Mutating an antibody Fv against a Bacillota RNA-binding protein

The starting design is an antibody Fv set against strands and adjoining loops of an RNA-binding protein from Bacillota. All structures and effects here come from computation, with no assay behind them. Residues are numbered sequentially along each chain, not by an antibody scheme.

Target: MCESTAYLITPEGERKIMDYVVEIIPQADGKLFLSDILGEEKIIEGMLKEVKLLDHKIMIEKIN

Starting design: VH: EVKLLESGGGLVQPGGSLKLSCAASGFTINRYYMNWVRQAPGKGLEWIGEINRIGDKTNYTPSLKDKFIISRDNAKNTLYLQMIKVRSEDTALYYCVRWDNKVDMFDSWGQGTLVTVSA VL: QAVVTQESALTTSPGETVTLTCRSSTGAITEDSAVNWVQEKPDHLFTGLIGGTTNRNPGVPARFSGSLIGDKAALTITGAQTEDEAIYFCALQRGDGWVFGGGTKLTVL

In silico complex, binder last:
């Protein structure tokens, strides 16, 4: 059920950020806080662009 | 002190199978994605695949998907690579590599174990 | 399929600054590409130097730095030493997988 994978869109493709994402929380200055089902945390620069529910994919893109 | 020690390499005939091990010490592997990378004689590096921290999701280089099975035993602090129906082109040094997702780094490499596929 | 391209060989001298580059056939490399640089010394001794495009692995000499030059990732050795003679690989993520470049043989004369 919590099978969503977060990806960061880059000019050369997509890069996997985190499997089994359970939280995505907007932060200041164009950042996102992510955490997974095991409690690993990561802060990345970007904003949610797209959530593909049927594909279990969360797409993040850096805002310039 | 972080160490990765591969074992289980050796001579195997084409069509045979072999299971490689990587014993980790100085850290617990349950906090890290673990990887296998190989280098054929006189060649560069080829990423074989990864396994997530839980051990339930694996990803492989597409051309290698049906040739290898990566598994882990977090209680034994050990990573495995099952090789299936080996061919001569699978002759290589096989390396265990730790991925640190917090800093996006392949930060620790084992010394490799040699697999030689010969009739 | 995507190609990761590096110079096949470079020659430098002790004390000189040398820059190795890494290029992706699918588009520009950015800070978010999480480029990794790995050093191979004899006998097949691999050391992770850089991850996350710019982050130096603890214990790696400060003369090694990761950066971007235009659309390429770069590994710069500021004040090369004779022991830096090695093969250097870059790696890029493609979706869920990784691709290594062909490696650059650095000669220090």
């Amino acid at each position: 059920m919590c099978e969503s994978t977060a990806y960061l869109i880059t000019p050369e493709g997509e890069r996997k950020i985190m499997d089994y994402v359970v939280e995505i929380i907007p932060q200041a200055d164009g950042k996102l806080f992510l955490s997974d089902i095991l409690g690993e945390e990561k802060i990345i620069e970007g904003m949610l662009k797209e959530v593909k529910l049927l594909d279990h994919k969360i797409m993040i893109e850096k805002i310039n | 002190e972080v160490k990765l020690l591969e074992s289980g390499g050796g001579l195997v005939q084409p069509g045979g199978s072999l299971k490689l091990s990587c014993a980790a010490s100085g850290f617990t592997i349950n906090r890290y994605y673990m990887n296998w990378v190989r280098q054929a004689p006189g060649k560069g590096l080829e990423w074989i695949g990864e396994i997530n921290r839980i051990g339930d999701k694996t990803n492989y280089t597409p051309s290698l998907k049906d040739k290898f099975i990566i598994s882990r035993d977090n209680a034994k602090n050990t990573l495995y690579l099952q090789m299936i129906k080996v061919r001569s082109e699978d002759t290589a040094l096989y390396y265990c590599v730790r991925w640190d997702n917090k800093v996006d780094m392949f930060d620790s490499w084992g010394q490799g174990t040699l697999v030689t596929v010969s009739a | 399929q995507a190609v990761v391209t590096q110079e096949s060989a470079l020659t430098t001298s002790p004390g000189e600054t040398v820059t190795l580059t890494c290029r992706s056939s699918t588009g520009a490399i950015t800070e978010d590409s999480a480029v990794n640089w790995v050093q191979e010394k004899p006998d097949h001794l691999f050391t992770g130097l850089i991850g996350g495009t710019t982050n130096r692995n603890p214990g790696v000499p400060a003369r090694f730095s990761g950066s971007l030059i235009g659309d390429k990732a770069a590994l710069t050795i500021t004040g090369a030493q004779t022991e830096d003679e090695a093969i250097y690989f870059c790696a890029l993520q493609r979706g869920d997988g990784w691709v290594f470049g062909g490696g650059t043989k650095l000669t220090v004369l």

The heavy chain meets target Asp19, Tyr20 and the stretch from Asp36 to Lys42. The light chain covers much of target Tyr7 to Lys16 and reaches Lys62. The starting design is the best design so far until a variant beats it.

Heavy-chain Arg53 in CDR-H2 forms salt bridges with target Asp36 and Glu40, light-chain Ala34 rests on target Arg15, and light-chain Arg94 pairs with target Glu12. Is heavy-chain Arg53Asn with light-chain Ala34Lys/Arg94Phe predicted to enhance affinity, reduce it or be neutral? It sharply reduces predicted affinity, and no reliable complex emerges. Losing salt bridges and putting lysine beside an arginine could both contribute.

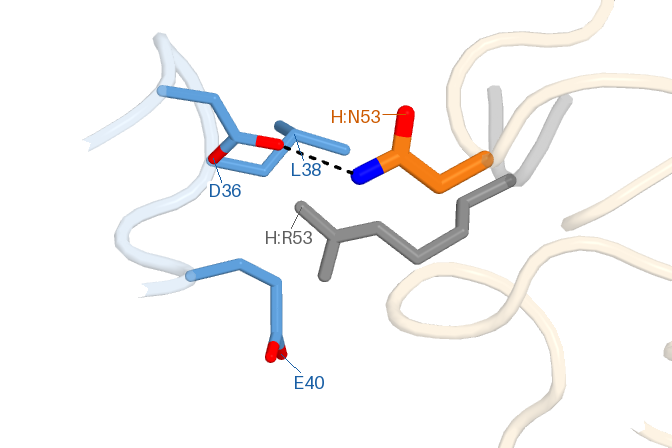
Heavy-chain Arg53Asn near target Asp36, Leu38 and Glu40, with the old side chain gray, the new one orange and target residues blue. Dashes in these pictures mark polar contacts in a single prediction; the text follows the consensus of the predictions, so the two can differ.

Heavy-chain Met105 in CDR-H3 makes no lasting target contact. Would you expect Met105Leu to destabilise the complex? Yes, the complex is likely destabilised. Leucine makes no lasting contact either, but heavy-chain Lys57 loses target Thr5 and Asp19, suggesting an indirect effect on how the loops sit.

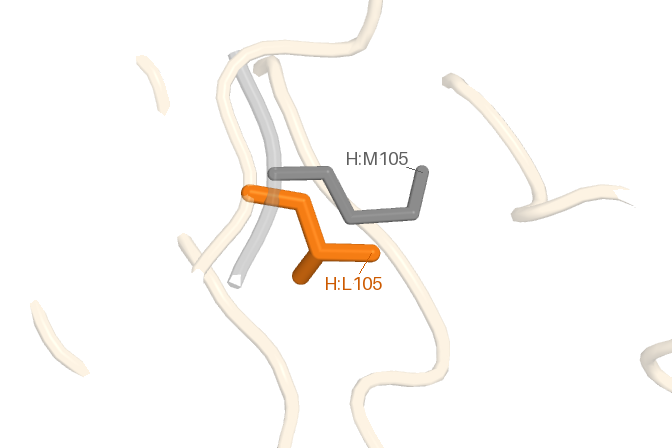
Heavy-chain Met105Leu, with no target residue near enough to draw.

Heavy-chain Asn101 in CDR-H3 hydrogen-bonds to the backbone of target Ile17 and, through its own backbone, to target Lys42. Does Asn101Tyr help, hurt or do neither? It hurts predicted binding. The ring lies against target Glu40 and Lys42, but the Ile17 bond disappears and heavy-chain Arg53 loses Glu40. Tyrosine may be too bulky for this polar spot.

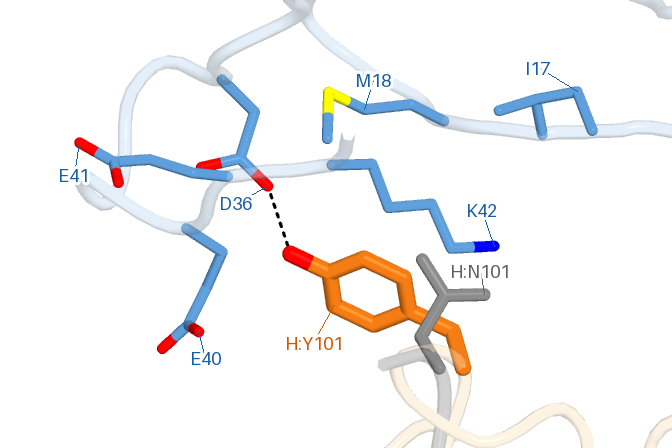
Heavy-chain Asn101Tyr amid target Ile17, Met18, Asp36 and Glu40 to Lys42.

Heavy-chain Asp56 in CDR-H2 hydrogen-bonds to target Tyr20, and light-chain Asp96 in CDR-L3 to target Tyr7. Heavy-chain Asp56Phe with light-chain Asp96Trp is predicted to bind about as well as the best design so far: true or false? False; it is predicted to bind better, and both mutations are kept. Trp96 leans on target Lys16, Phe56 finds no steady partner, and heavy-chain Ile54 gains target Ile37. The pair may improve the overall fit, but this variant cannot divide the credit.

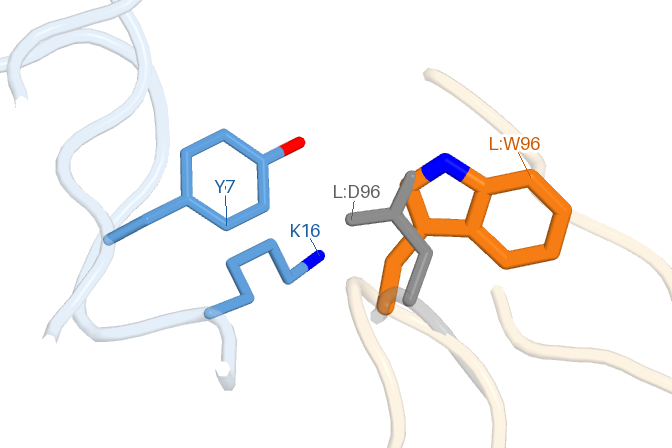
Light-chain Asp96Trp with target Tyr7 and Lys16.

Heavy-chain Tyr33 in CDR-H1 hydrogen-bonds to both side chain and backbone of target Asp19, while light-chain Arg94 holds target Glu12. How would you classify heavy-chain Tyr33Leu with light-chain Arg94Leu? It is predicted to be strongly affinity-reducing, with no dependable placement on the target. Leucine can make none of those polar side-chain bonds, so either change could contribute.

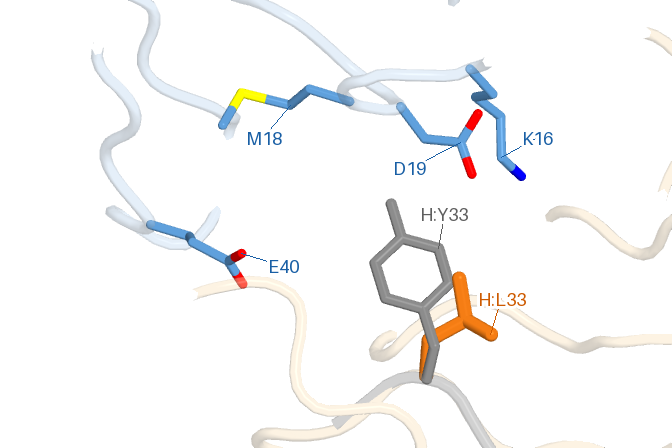
Heavy-chain Tyr33Leu near target Lys16, Met18, Asp19 and Glu40.

Heavy-chain Arg53 still bridges target Asp36 and Glu40 and lies against Leu38. Would you expect Arg53Tyr to destabilise the complex? No, the complex is likely stabilised, and Tyr53 is carried forward. It hydrogen-bonds to target Asp36 and packs against Leu38 and Glu40, while heavy-chain Arg31 picks up a salt bridge to Glu40. Tyrosine seems to suit a patch that is part greasy and part acidic.

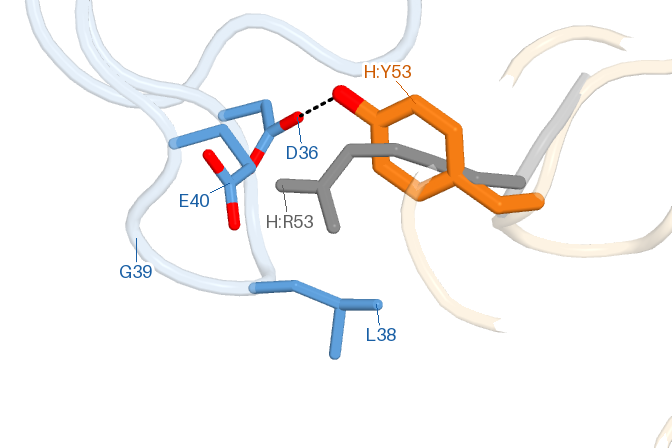
Heavy-chain Arg53Tyr with target Asp36, Leu38, Gly39 and Glu40.

Heavy-chain Tyr33 and Tyr53 bond to target Asp19 and Asp36 respectively, and light-chain Asp32 in CDR-L1 touches target Leu8 and pairs with Lys62. Does heavy-chain Tyr33Leu/Tyr53Arg with light-chain Asp32Tyr help, hurt or do neither? It hurts predicted binding badly, leaving the pose uncertain. Tyr33Leu is again a suspect, but it comes with a return to the less favored arginine and a bulky new ring.

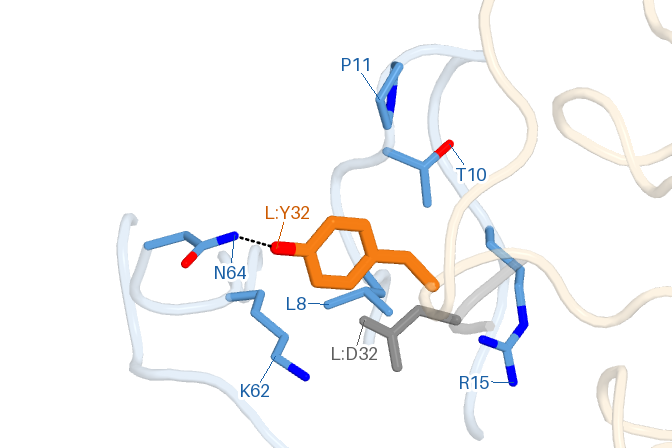
Light-chain Asp32Tyr near target Leu8, Thr10, Pro11, Arg15, Lys62 and Asn64.

Heavy-chain Phe56 has no steady hold on the target. Phe56Asp leaves predicted binding about equal: true or false? False; the variant is predicted to bind far worse and has no trustworthy pose. Phenylalanine matters in this background, although the starting design docks with aspartate. The contacts do not explain why.

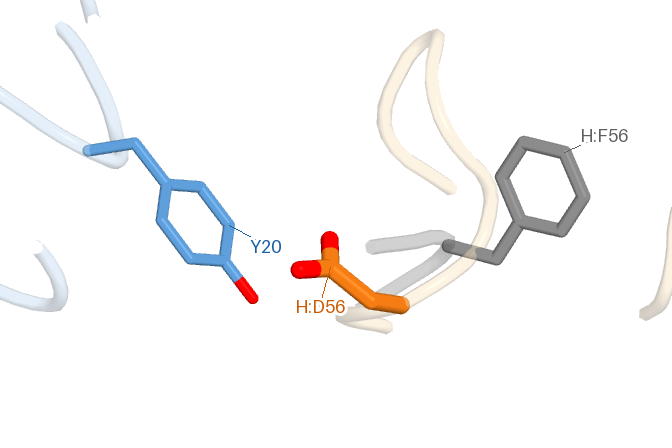
Heavy-chain Phe56Asp near target Tyr20, with the variant overlaid on the earlier design's pose.

Light-chain Asp32 pairs with target Lys62, touches Leu8 and bonds to Arg15 through its own backbone. Is Asp32Val expected to be affinity-enhancing, affinity-reducing or neutral? It is predicted to be neutral and is not adopted here. Valine keeps the backbone bond and nestles against target Leu8, Thr10 and Lys62. Light-chain Glu31 takes over the salt bridge, which may compensate for the lost charge.

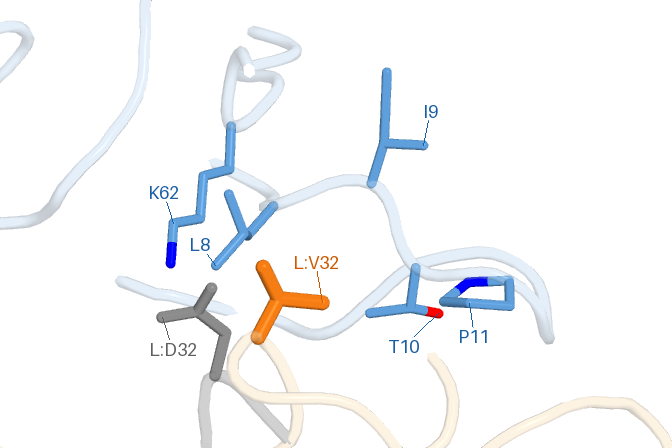
Light-chain Asp32Val with target Leu8 to Pro11 and Lys62.

Light-chain Asp32 retains those contacts, Arg94 now only grazes target Glu12 to Glu14, and Trp96 leans on target Lys16. Would you expect light-chain Asp32Val/Arg94Ile/Trp96Asp to destabilise the complex? No, it is likely stabilised, and all three are kept. Val32 packs as it did alone, Ile94 settles against target Glu12, and Asp96 regains target Tyr7. Light-chain Gln93 also bonds to the target Lys16 backbone. Since valine alone is neutral, the gain probably involves the CDR-L3 changes or the combination.

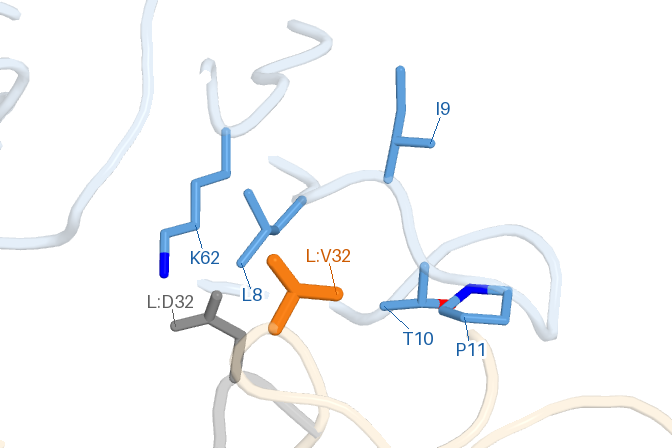
Light-chain Asp32Val, one of this variant's mutations, with target Leu8 to Pro11 and Lys62.

Heavy-chain Tyr53 bonds to target Asp36, and neighboring Ile54 fits against target Tyr20, Asp36, Ile37 and Leu38. Does Tyr53Arg/Ile54Phe help, hurt or do neither? It greatly hurts predicted binding. Arg53 recovers its salt bridges, but heavy-chain Arg31 loses its own, and Phe54 keeps only target Ile37 and Leu38. The arginines may compete for Glu40, and the flat ring may fit less well than branched isoleucine.

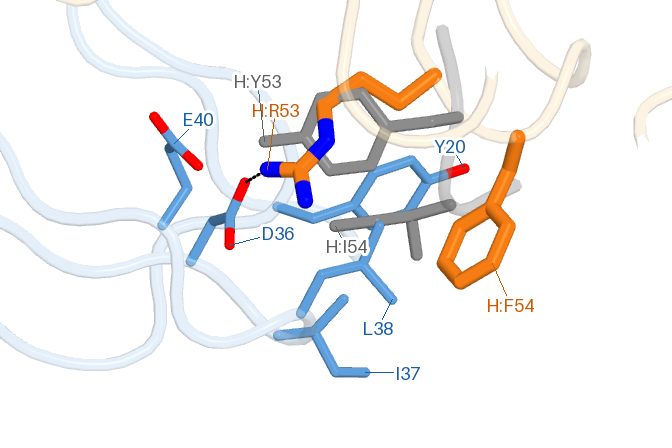
Heavy-chain Tyr53Arg/Ile54Phe with target Tyr20, Asp36, Ile37, Leu38 and Glu40.

Heavy-chain Arg31 pairs with target Glu40, touches Leu38 and bonds to its backbone, while light-chain Leu92 just brushes target Glu12. Heavy-chain Arg31Lys with light-chain Leu92Val leaves predicted binding about equal: true or false? False; predicted binding is worse, so neither is kept. Lysine preserves the salt bridge but loses Leu38, and Val92 remains peripheral. Arginine's broader head may matter, though the mutations are not tested apart.

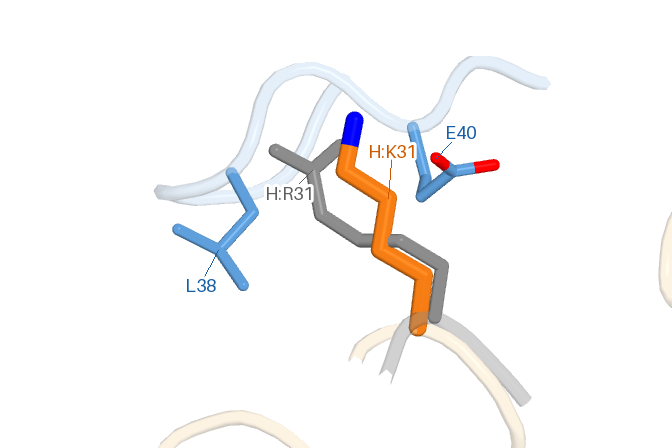
Heavy-chain Arg31Lys with target Leu38 and Glu40.

Light-chain Gln93 in CDR-L3 hydrogen-bonds to target Arg15 and the Lys16 backbone. How would you classify Gln93Glu? It is predicted to be strongly affinity-reducing. Glutamate still touches Arg15 but loses both bonds and forms no salt bridge. The site probably needs an amide, which can donate hydrogen bonds as well as accept them.

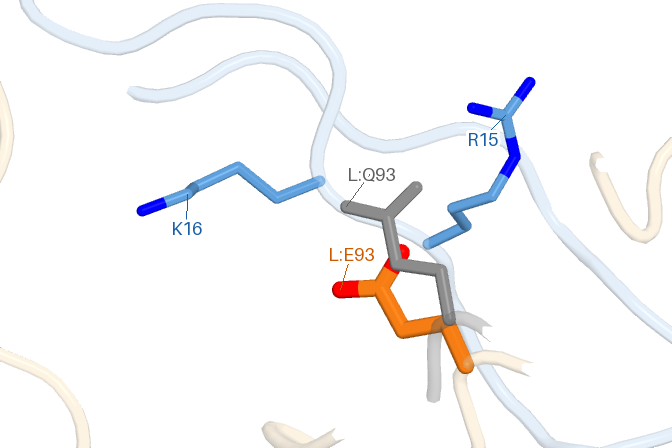
Light-chain Gln93Glu with target Arg15 and Lys16.

Heavy-chain Asp104 in CDR-H3 forms a salt bridge with target Lys42. Would you expect Asp104Glu to destabilise the complex? No, stability likely stays about the same, and Asp104 remains. The longer acid reaches both target Arg15 and Lys42, but an extra exposed salt bridge may add little.

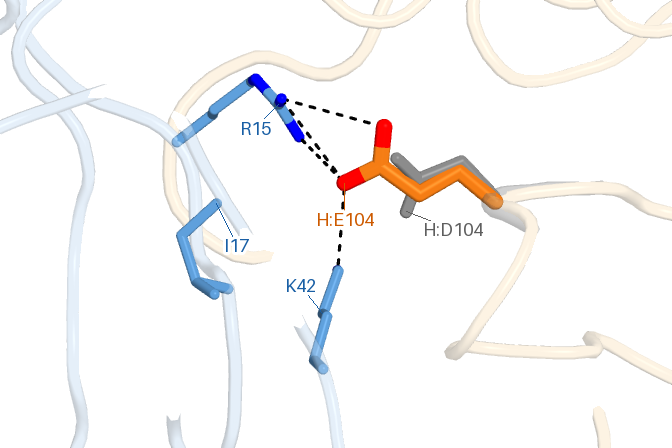
Heavy-chain Asp104Glu near target Arg15, Ile17 and Lys42.

In CDR-L1, light-chain Gly27 skims target Pro11 and Glu12, and Thr30 skims Pro11. Does Gly27Leu/Thr30Ala help, hurt or do neither? It hurts predicted binding severely. Both new residues pack against that target loop, yet distant heavy-chain Asn52 and Lys57 lose target Tyr20. The changes may reshape CDR-L1 and shift the whole Fv.

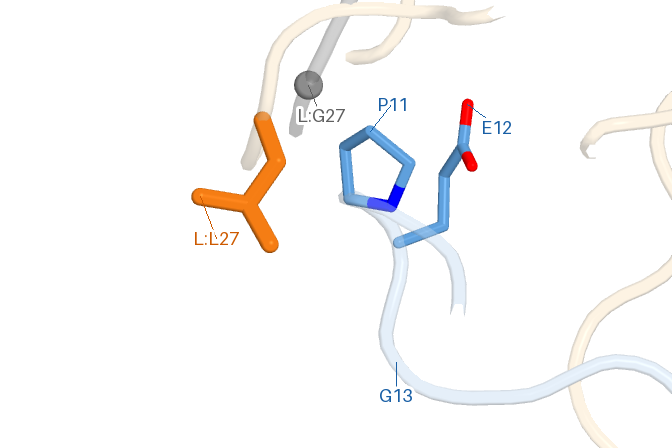
Light-chain Gly27Leu with target Pro11, Glu12 and Gly13.

Heavy-chain Asn101 bonds to target Lys42, light-chain Thr26 lies at the edge of target Pro11 and Glu12, and light-chain Ala34 rests on target Arg15. Heavy-chain Asn101Asp with light-chain Thr26Ser/Ala34Pro leaves predicted binding about equal: true or false? False; it is predicted to bind much worse. Asp101 pairs with Lys42 while heavy-chain Asp104 loses it, Ser26 touches Glu12, and Pro34 stays on Arg15. Competing acids or a backbone strained by proline could be responsible.

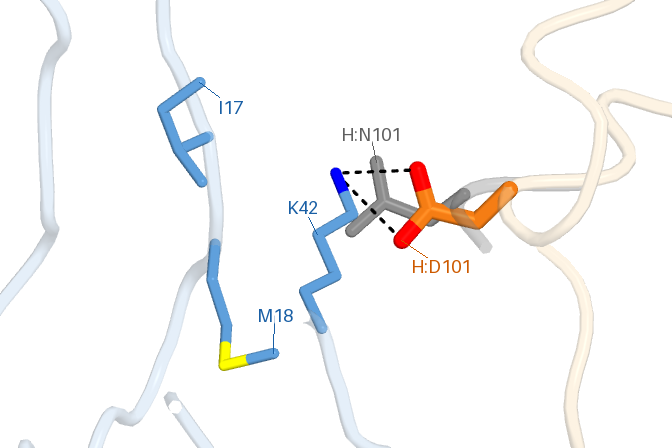
Heavy-chain Asn101Asp near target Ile17, Met18 and Lys42.

Heavy-chain Tyr53 bonds to target Asp36 and lies against Leu38 and Glu40. Is Tyr53Phe expected to be affinity-enhancing, affinity-reducing or neutral? It greatly reduces predicted affinity. Phenylalanine keeps only Leu38. As the hydroxyl is the sole difference, its bond to Asp36 probably anchors the ring.

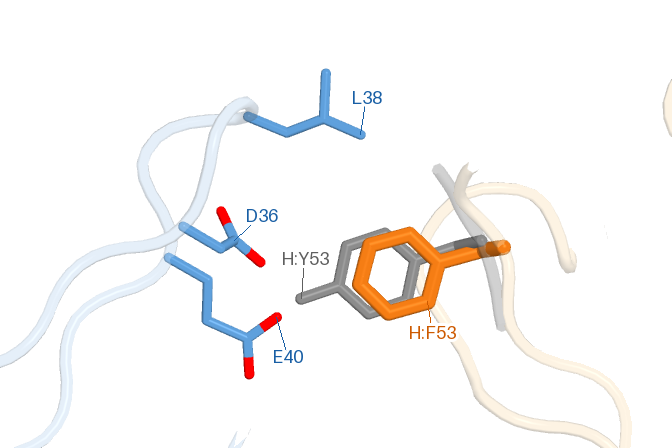
Heavy-chain Tyr53Phe with target Asp36, Leu38 and Glu40.

The best design overall carries heavy-chain Arg53Tyr/Asp56Phe and light-chain Asp32Val/Arg94Ile, with light-chain position 96 back at aspartate. It has a confidently modelled interface and is predicted to bind far better than the starting design.

Final design: VH: EVKLLESGGGLVQPGGSLKLSCAASGFTINRYYMNWVRQAPGKGLEWIGEINYIGFKTNYTPSLKDKFIISRDNAKNTLYLQMIKVRSEDTALYYCVRWDNKVDMFDSWGQGTLVTVSA VL: QAVVTQESALTTSPGETVTLTCRSSTGAITEVSAVNWVQEKPDHLFTGLIGGTTNRNPGVPARFSGSLIGDKAALTITGAQTEDEAIYFCALQIGDGWVFGGGTKLTVL

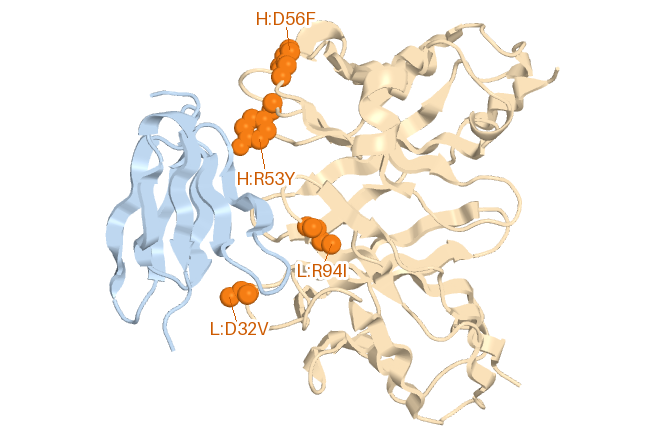
The final complex, with the target pale blue, the binder pale orange and side chains that differ from the start shown as orange spheres.

Against target Asp36 to Glu40, the predictions favor packing combined with hydrogen bonding. The clearest case is tyrosine at heavy-chain 53, with Ile54 and Arg31 supported less directly. They also favor an amide at light-chain 93 for target Arg15 and Lys16, and Asn101 and Met105 in the heavy chain. Heavy-chain Phe56 is favored without an evident contact. Heavy-chain Tyr33 and Lys57 hold target Asp19, and both variants lacking Tyr33 fare poorly, though each carries other mutations.

There is more freedom at heavy-chain 104, where either acid serves target Lys42, and at light-chain 32, where valine matches aspartate. Light-chain Ile94 and Asp96, facing target Glu12 and Tyr7, are favored as part of a combination. The predictions argue against removing the heavy-chain Tyr53 hydroxyl, turning light-chain Gln93 into an acid or putting a bulky ring at heavy-chain 101. They also show that a variant with an extra salt bridge or packing contact is not always predicted to bind more tightly.